Substitutions in a minibinder for a PTS subunit IIA

The starting design is a 90-residue minibinder that lays its first two helices against the target, the PTS lactose/cellobiose transporter subunit IIA from Entomospira. Every structure and outcome here is computed, and no binding has been measured.

Target sequence: MSEELNLEEAIFTIIASAGEARGKVFEAMSLAEAGKIGEAKARYAEADTELHAAHKIQTGFIQQESGGNPVEISMLFLHAQDHLMTAISEKALTEKIINLHAKVADLDARLRALEGK

Starting design: MSEETKKEIKKIIYEAMMAGDEIQEGVVTSSDSDVEHFEKTRKAQKKLAKSALKLLKKVNNGDDSDEEEVLQALIELIQALIDLIEAAAQ

Structure prediction before any mutation:
């Protein structure tokens, strides 16, 4: 049935998108730690785009249940939701970490300018 | 292809994706990983996911004449998993 095929494909797509976003989030954090703030923000934006796509799929299942067409819950579906929520949480924290590194880099530059006098 | 065989292949797809998730978890929680290691692992995991979805679509939409194509896609899935293991091992 096309609904059954769509559910299986959606589950694996969520897992794939969450994993892709997670990788980019950790890449962004490493770039920020190396002082490459612009590159970190660009990689973070790529992760955000990937998570939006995955979250949209999840929202579709919520809308389906609200309309009275229950979605069969499976261990695969629960695993996909776990990865999505984990990646969302990691992304939110990484944004804060990137912003902090940007402030540290600015303060360091200002201190060096004063010391060079 | 029998329904039993389709279910067995889908189980293999699931197990490969879960193994990939576990491998990524090991890399992102390691204190020794850097951006290059994250990138190599992510790119390999993306190929694994792409191979898994390709195989899933062939299993769900294939007919009896597609058994060779399903086998080819299964080989590609296994190779992608091997590549991910190698990328993660550094």
């Amino acid at each position: 049935m096309s609904e059954e095929l769509n559910l299986e494909e959606a589950i694996f797509t969520i897992i794939a998108s969450a994993g892709e976003a997670r990788g980019k989030v950790f890449e962004a954090m490493s770039l920020a730690e190396a002082g490459k703030i612009g590159e970190a923000k660009a990689r973070y934006a790529e992760a955000d785009t990937e998570l939006h796509a995955a979250h949209k799929i999840q929202t579709g299942f919520i809308q389906q249940e609200s309309g009275g067409n229950p979605v069969e819950i499976s261990m695969l579906f629960l695993h996909a939701q776990d990865h999505l929520m984990t990646a969302i949480s990691e992304k939110a924290l990484t944004e804060k970490i990137i912003n902090l590194h940007a402030k540290v880099a600015d303060l360091d530059a200002r201190l060096r300018a004063l010391e060079g006098k | 292809m029998s329904e039993e065989t389709k279910k067995e292949i889908k189980k293999i797809i699931y197990e490969a994706m879960m193994a990939g998730d576990e491998i990524q978890e090991g890399v992102v929680t390691s204190s020794d990983s850097d951006v290059e290691h994250f990138e190599k692992t992510r790119k390999a995991q993306k190929k694994l996911a792409k191979s898994a979805l390709k195989l899933l679509k062939k299993v769900n939409n294939g007919d009896d004449s597609d058994e060779e194509e399903v086998l080819q896609a299964l080989i590609e899935l296994i190779q992608a998993l091997i590549d991910l293991i190698e990328a993660a091992a550094q």

Binder Ile13, Met17, Leu53 and Leu56 gather around target Phe12. Binder Asp21 hydrogen-bonds to target His79 and His83, and binder Arg42 forms salt bridges with target Glu20 and Glu27. Farther along, binder Val28 and Phe38 rest against target Phe26. All substitutions are in the binder, and each mutant is built on and compared with the current lead, initially this design.

Q: Can you say whether the binder is predicted to attach better after Arg42Lys/Lys57Tyr?

A: No, it is predicted to attach far less well, and no reliable pose emerges. In helix 2, Arg42 lies along target Gly23 and Lys24 and bridges Glu20 and Glu27, whereas Lys57 only grazes target Glu9. Lysine keeps the charge at 42 but lacks arginine's broad guanidinium group, so it may not span both glutamates. Tyr57 could also contribute.

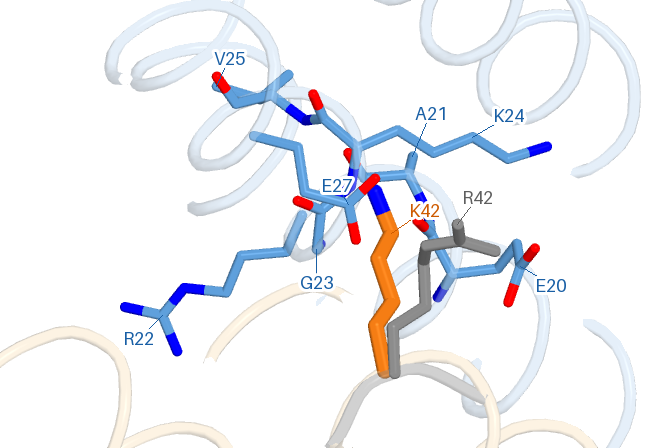
Arg42Lys is overlaid on the earlier design's pose near target Glu20, Gly23 and Glu27, with the old side chain gray, the new one orange and target residues blue. Dashes in these pictures mark polar contacts in a single prediction; the text counts only contacts that most of the models share.

Q: Determine whether predicted binding rises after Asp21Gly/Lys57Met/Asn60His.

A: No, it falls steeply, leaving the binder without a dependable placement. Lys57 and Asn60 hardly reach the target, so suspicion falls on position 21 in helix 1. Glycine cannot keep the side-chain hydrogen bonds to target His79 and His83, and it tends to loosen helices.

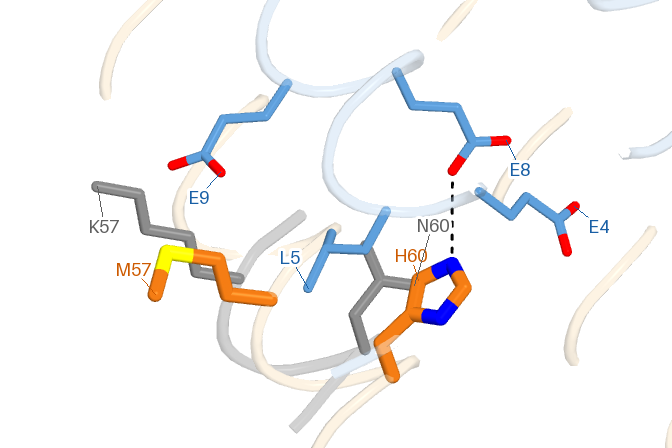
Asn60His and Lys57Met are shown with target Leu5, Glu8 and Glu9.

Q: Will the target be bound less tightly in the model after Ala49Ser?

A: No, about equally tightly. Either small side chain fits against target Ala16 from helix 2. Elsewhere, binder Lys46 gains a salt bridge with target Glu20 and binder Gln24 loses its packing on target Gly19. The lead keeps alanine.

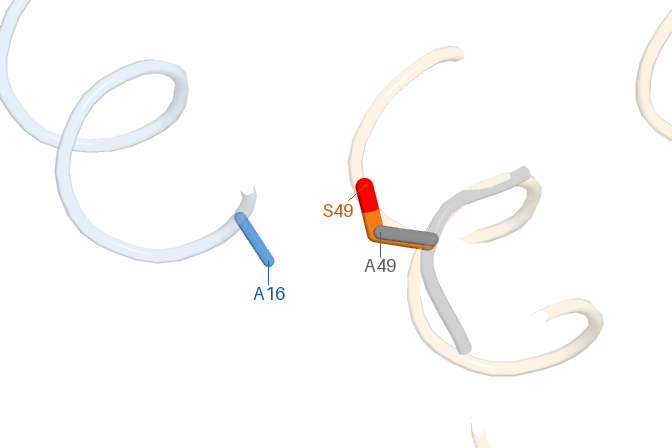
Ala49Ser is shown with target Ala16.

Q: Is the binder expected to attach better after Ala52Ile?

A: No, about as before. Ala52 in helix 2 has no lasting contact. Isoleucine reaches target Phe12, but binder Leu53 loses touch with that ring, so one contact may simply replace another. The lead is unchanged.

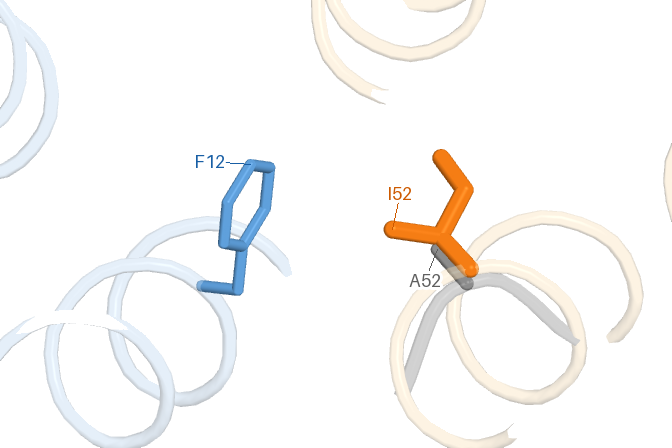
Ala52Ile is shown with target Phe12.

Q: Work out whether computed binding rises after Glu39Phe.

A: No, it falls sharply, and the pose becomes uncertain. Glu39 in helix 2 sits against target Glu27, hydrogen-bonds to it through the backbone and pairs with target Arg43. A bulky, nonpolar ring probably fits poorly on this charged patch.

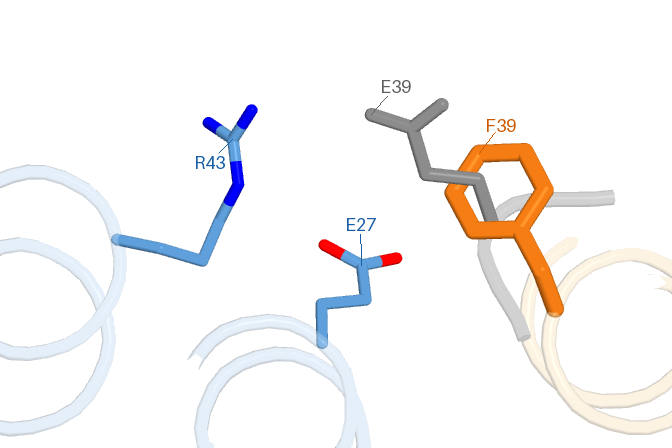
Glu39Phe is shown with target Glu27 and Arg43.

Q: Will the target be held less tightly after Met17Leu, according to the prediction?

A: Yes, less tightly. From helix 1, methionine contacts target Phe12 and Ile15, while leucine keeps only Phe12. The longer, unbranched chain seems better able to follow this hydrophobic surface, and it stays.

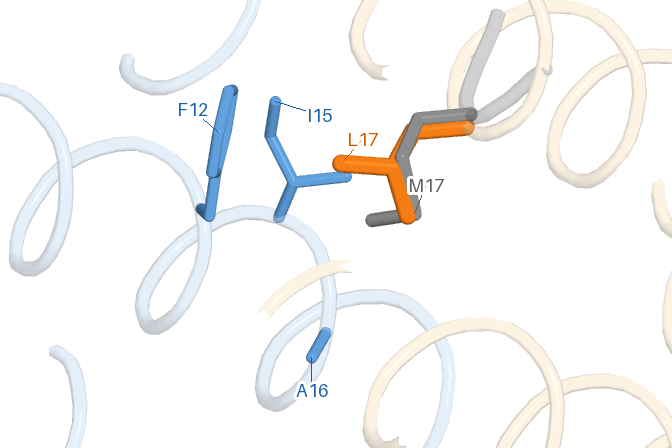
Met17Leu is shown with target Phe12, Ile15 and Ala16.

Q: Does the modelled binder attach better after Leu53Ile?

A: Yes, it is predicted to attach better, and this mutant becomes the current lead. Isoleucine retains target Phe12 and adds Thr13, perhaps because it branches closer to the backbone. Binder Lys46 also pairs with target Glu20, although that bridge accompanied Ala49Ser without any net benefit.

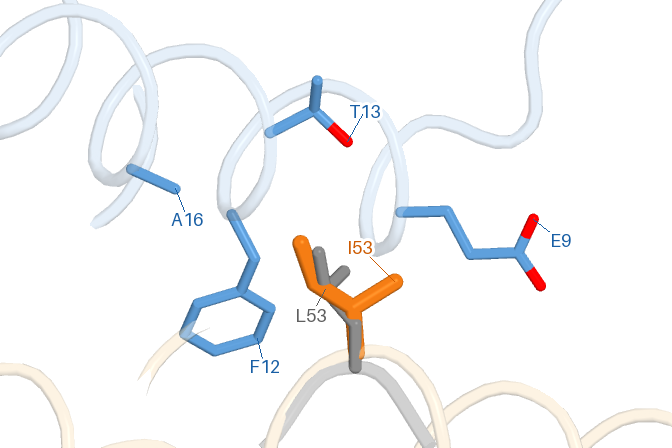
Leu53Ile is shown with target Glu9, Phe12, Thr13 and Ala16.

Q: Determine whether predicted binding rises after Val35Lys/Glu39Tyr/Arg42Val.

A: No, it drops a long way, with no trustworthy pose. In the lead, Val35 touches target Glu27, Ser30 and Leu31, and the other two residues also meet Glu27. The mutant puts a charge beside Leu31, places a ring at 39 and removes the arginine's salt bridges. Any of these could do harm.

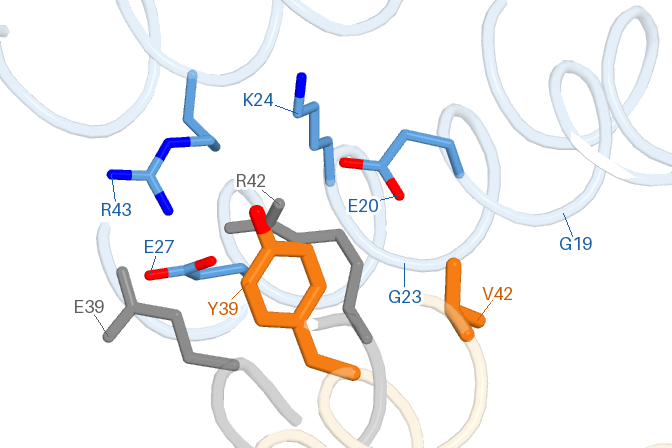
Arg42Val and Glu39Tyr are shown with target Glu20, Gly23, Glu27 and Arg43.

Q: Is the target expected to be bound less tightly after Lys10Arg/Ile53Pro/Leu56Ile?

A: Yes, much less tightly, and the model finds no convincing arrangement. In the lead, Lys10 pairs with target Glu8, Ile53 covers target Phe12 and Thr13, and Leu56 meets target Glu8, Glu9 and Phe12. Proline is the likeliest cause, since it lacks the backbone NH that helix 2 needs, but it is not tested alone.

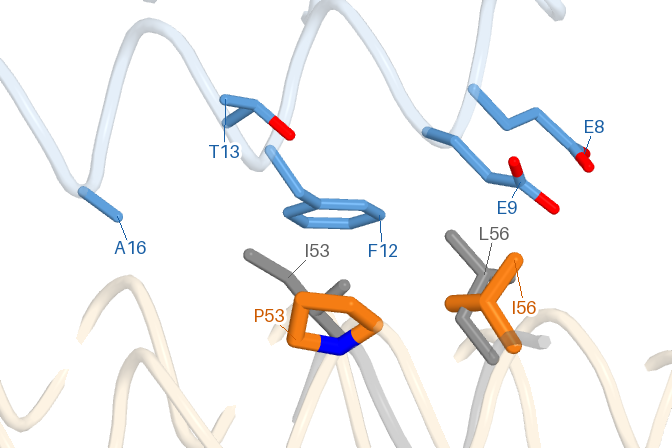
Leu56Ile and Ile53Pro are overlaid on the earlier design's pose near target Glu8, Glu9, Phe12 and Thr13.

Q: Can you say whether the binder is predicted to attach better after Asp21Glu/Phe38Lys?

A: Yes, the prediction improves, and both substitutions enter the current lead. The longer Glu21 keeps the hydrogen bonds to target His79 and His83 and now packs against His79 as well as His83. Lys38 still leans on target Phe26, gives up contact with Glu27 and hydrogen-bonds to Ser30. A chain with a nonpolar stem and polar tip plausibly suits that mixed surface, though either substitution could explain the gain. Binder Gln24 loses its hydrogen bond to the backbone of target Gly19.

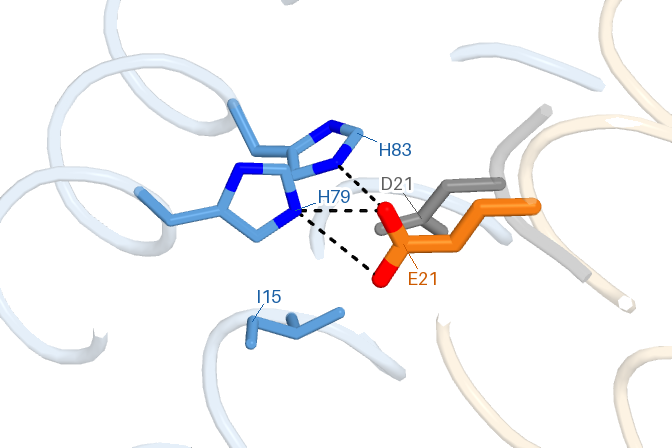
Asp21Glu is shown with target Ile15, His79 and His83.

Q: Establish whether modelled binding rises after Gln24Arg/Lys38Tyr/Lys57Tyr.

A: No, it falls heavily. Arg24 restores the hydrogen bond to the backbone of target Gly19. Tyr38 lies against target Phe26, Glu27 and Ser30 but forfeits the hydrogen bond to Ser30, and Tyr57 only brushes target Glu9, where lysine had settled. These modest shifts do not account for so large a loss.

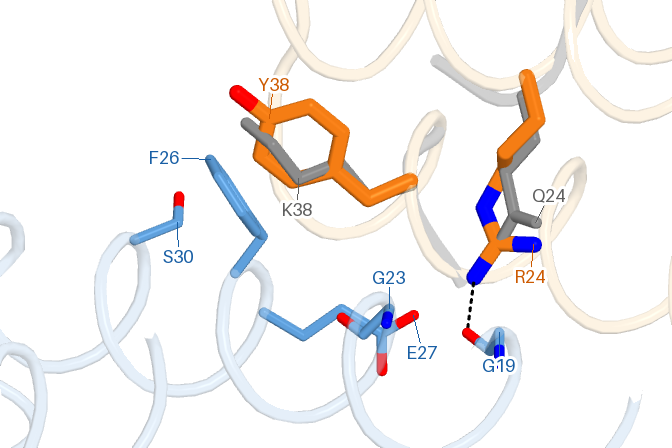
Lys38Tyr and Gln24Arg are shown with target Gly19, Phe26, Glu27 and Ser30.

Q: Will the target be bound less tightly in the model after Thr29Leu?

A: No, much the same. Thr29 in helix 1 skims target Arg22, while leucine rests on target Phe26. The added contact may be too peripheral to matter, and threonine stays.

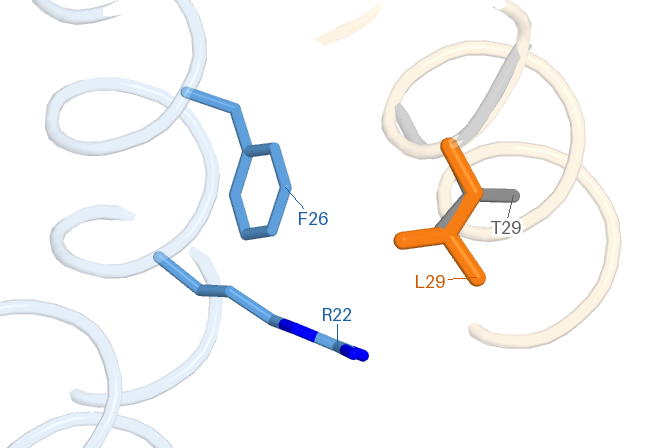
Thr29Leu is shown with target Arg22 and Phe26.

Q: Is the binder expected to attach better after Lys38Met/Glu39Tyr/Leu56Tyr?

A: No, far less well, and its position becomes unreliable. Methionine cannot replace lysine's hydrogen bond to target Ser30, and Tyr56 may crowd target Glu8, Glu9 and Phe12. Position 39 again carries a ring, which might be enough given the result of Glu39Phe alone.

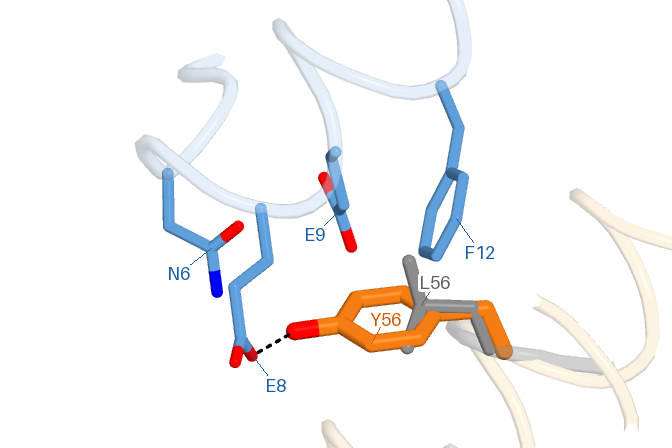
Leu56Tyr is shown with target Asn6, Glu8, Glu9 and Phe12.

Q: Determine whether computed binding rises after Tyr14Phe/Glu21Ala/Thr29Asn.

A: No, it falls markedly. In helix 1, Phe14 extends tyrosine's contact with target Leu76 to Phe12 and His79, while Asn29 stays marginal. Binder Met18 gains target Ile15, and binder Gln24 regains its bond to target Gly19. However, Ala21 loses the hydrogen bonds to target His79 and His83, which probably outweighs those additions.

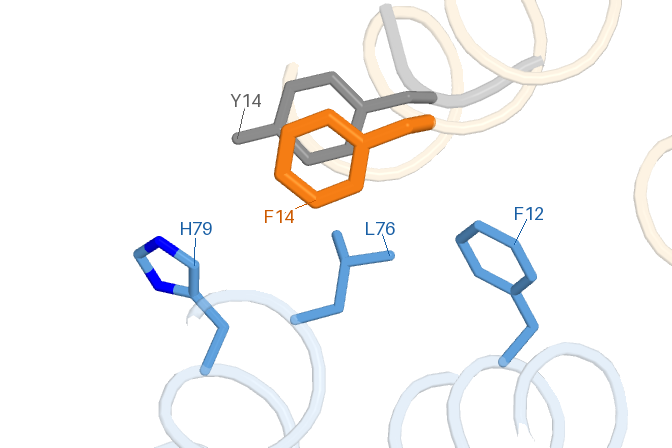
Tyr14Phe is shown with target Phe12, Leu76 and His79.

Q: Is the target predicted to be held less tightly after Gln24Phe/Val28Leu/Ala52Ile?

A: No, more tightly, and all three pass into the current lead. Phe24 lies on target Gly19, where the absence of a side chain leaves room for a ring. Leu28 adds target Arg22 and Gly23 to valine's contact with Phe26, and Ile52 reaches target Phe12. Ala52Ile was neutral in an earlier design, which points tentatively to the helix 1 pair. Binder Met17 also picks up target Leu76 and His79, while binder Met18 leaves His79. Binder Glu39 loses both its bridge to target Arg43 and its charge clash with Glu27, so that bridge appears dispensable.

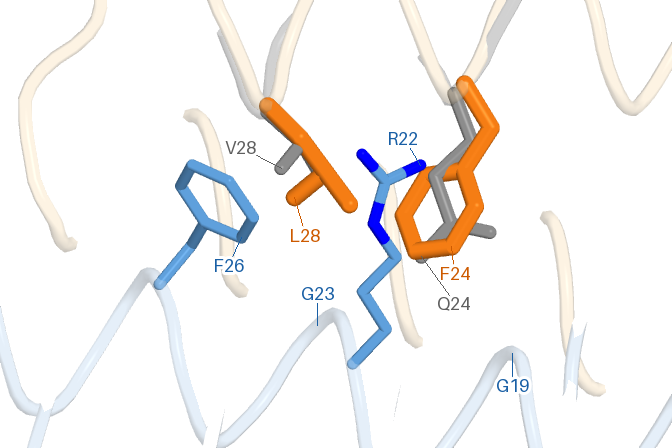
Val28Leu and Gln24Phe are shown with target Gly19, Arg22, Gly23 and Phe26.

Q: Does the modelled binder attach better after Tyr14Phe/Lys38Arg/Glu39Met?

A: No, it is predicted to attach less well, so the lead stands. Arg38 and Met39 preserve their predecessors' contacts with target Phe26, Ser30 and Glu27, and binder Val35 gains Ser30. In this lead, Tyr14 hydrogen-bonds to target Glu8 and touches Phe12, whereas Phe14 rests on target Leu76. The missing hydroxyl is a plausible but unproven cause.

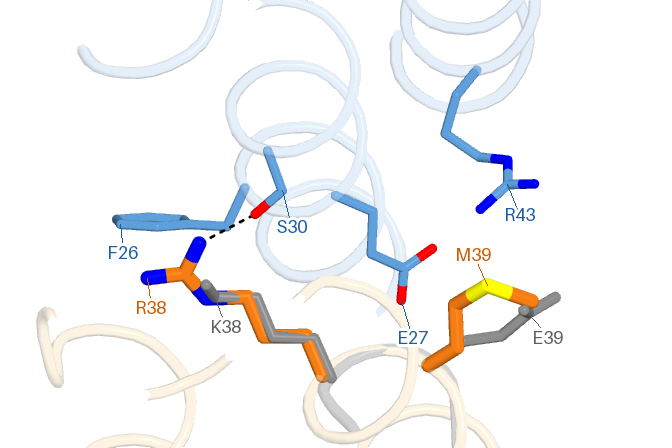
Lys38Arg and Glu39Met are shown with target Phe26, Glu27, Ser30 and Arg43.

The best design overall carries Asp21Glu/Gln24Phe/Val28Leu/Phe38Lys/Ala52Ile/Leu53Ile. It is predicted to bind far better than the start, with a confidently modelled interface.

Final design: MSEETKKEIKKIIYEAMMAGEEIFEGVLTSSDSDVEHKEKTRKAQKKLAKSIIKLLKKVNNGDDSDEEEVLQALIELIQALIDLIEAAAQ

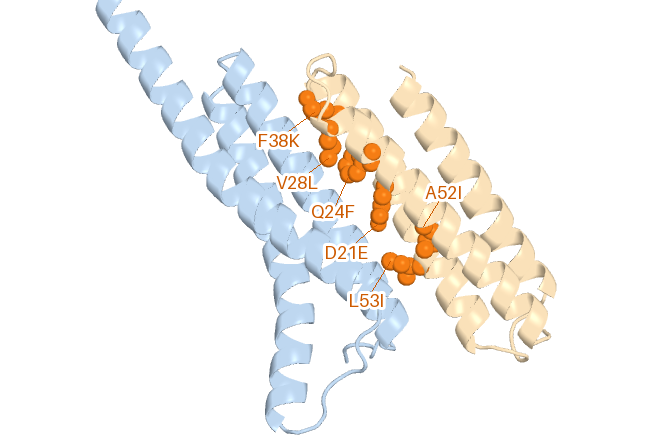
The final complex shows the target in pale blue and the binder in pale orange, with side chains that differ from the start as orange spheres.

For this target, the predictions favor a hydrophobic cluster around its Phe12, built from binder Ile13, Met17, Ile52, Ile53 and Leu56. Methionine is preferred to leucine at 17, and isoleucine to leucine at 53. They favor a carboxylate at binder position 21 for target His79 and His83, and arginine at 42 for target Glu20 and Glu27. Binder Phe24 and Leu28 over the target's glycines, Lys38 beside target Ser30 and Tyr14 near target Glu8 also look suitable, though that evidence comes from combined substitutions. Small side chains fit at 49, and extra bulk at 29 or 52 alone brings no predicted gain. The clearest thing to avoid is an aromatic ring at 39. With less certainty, the predictions also argue against glycine or alanine at 21, replacing Arg42, tyrosine at 57 and proline within helix 2.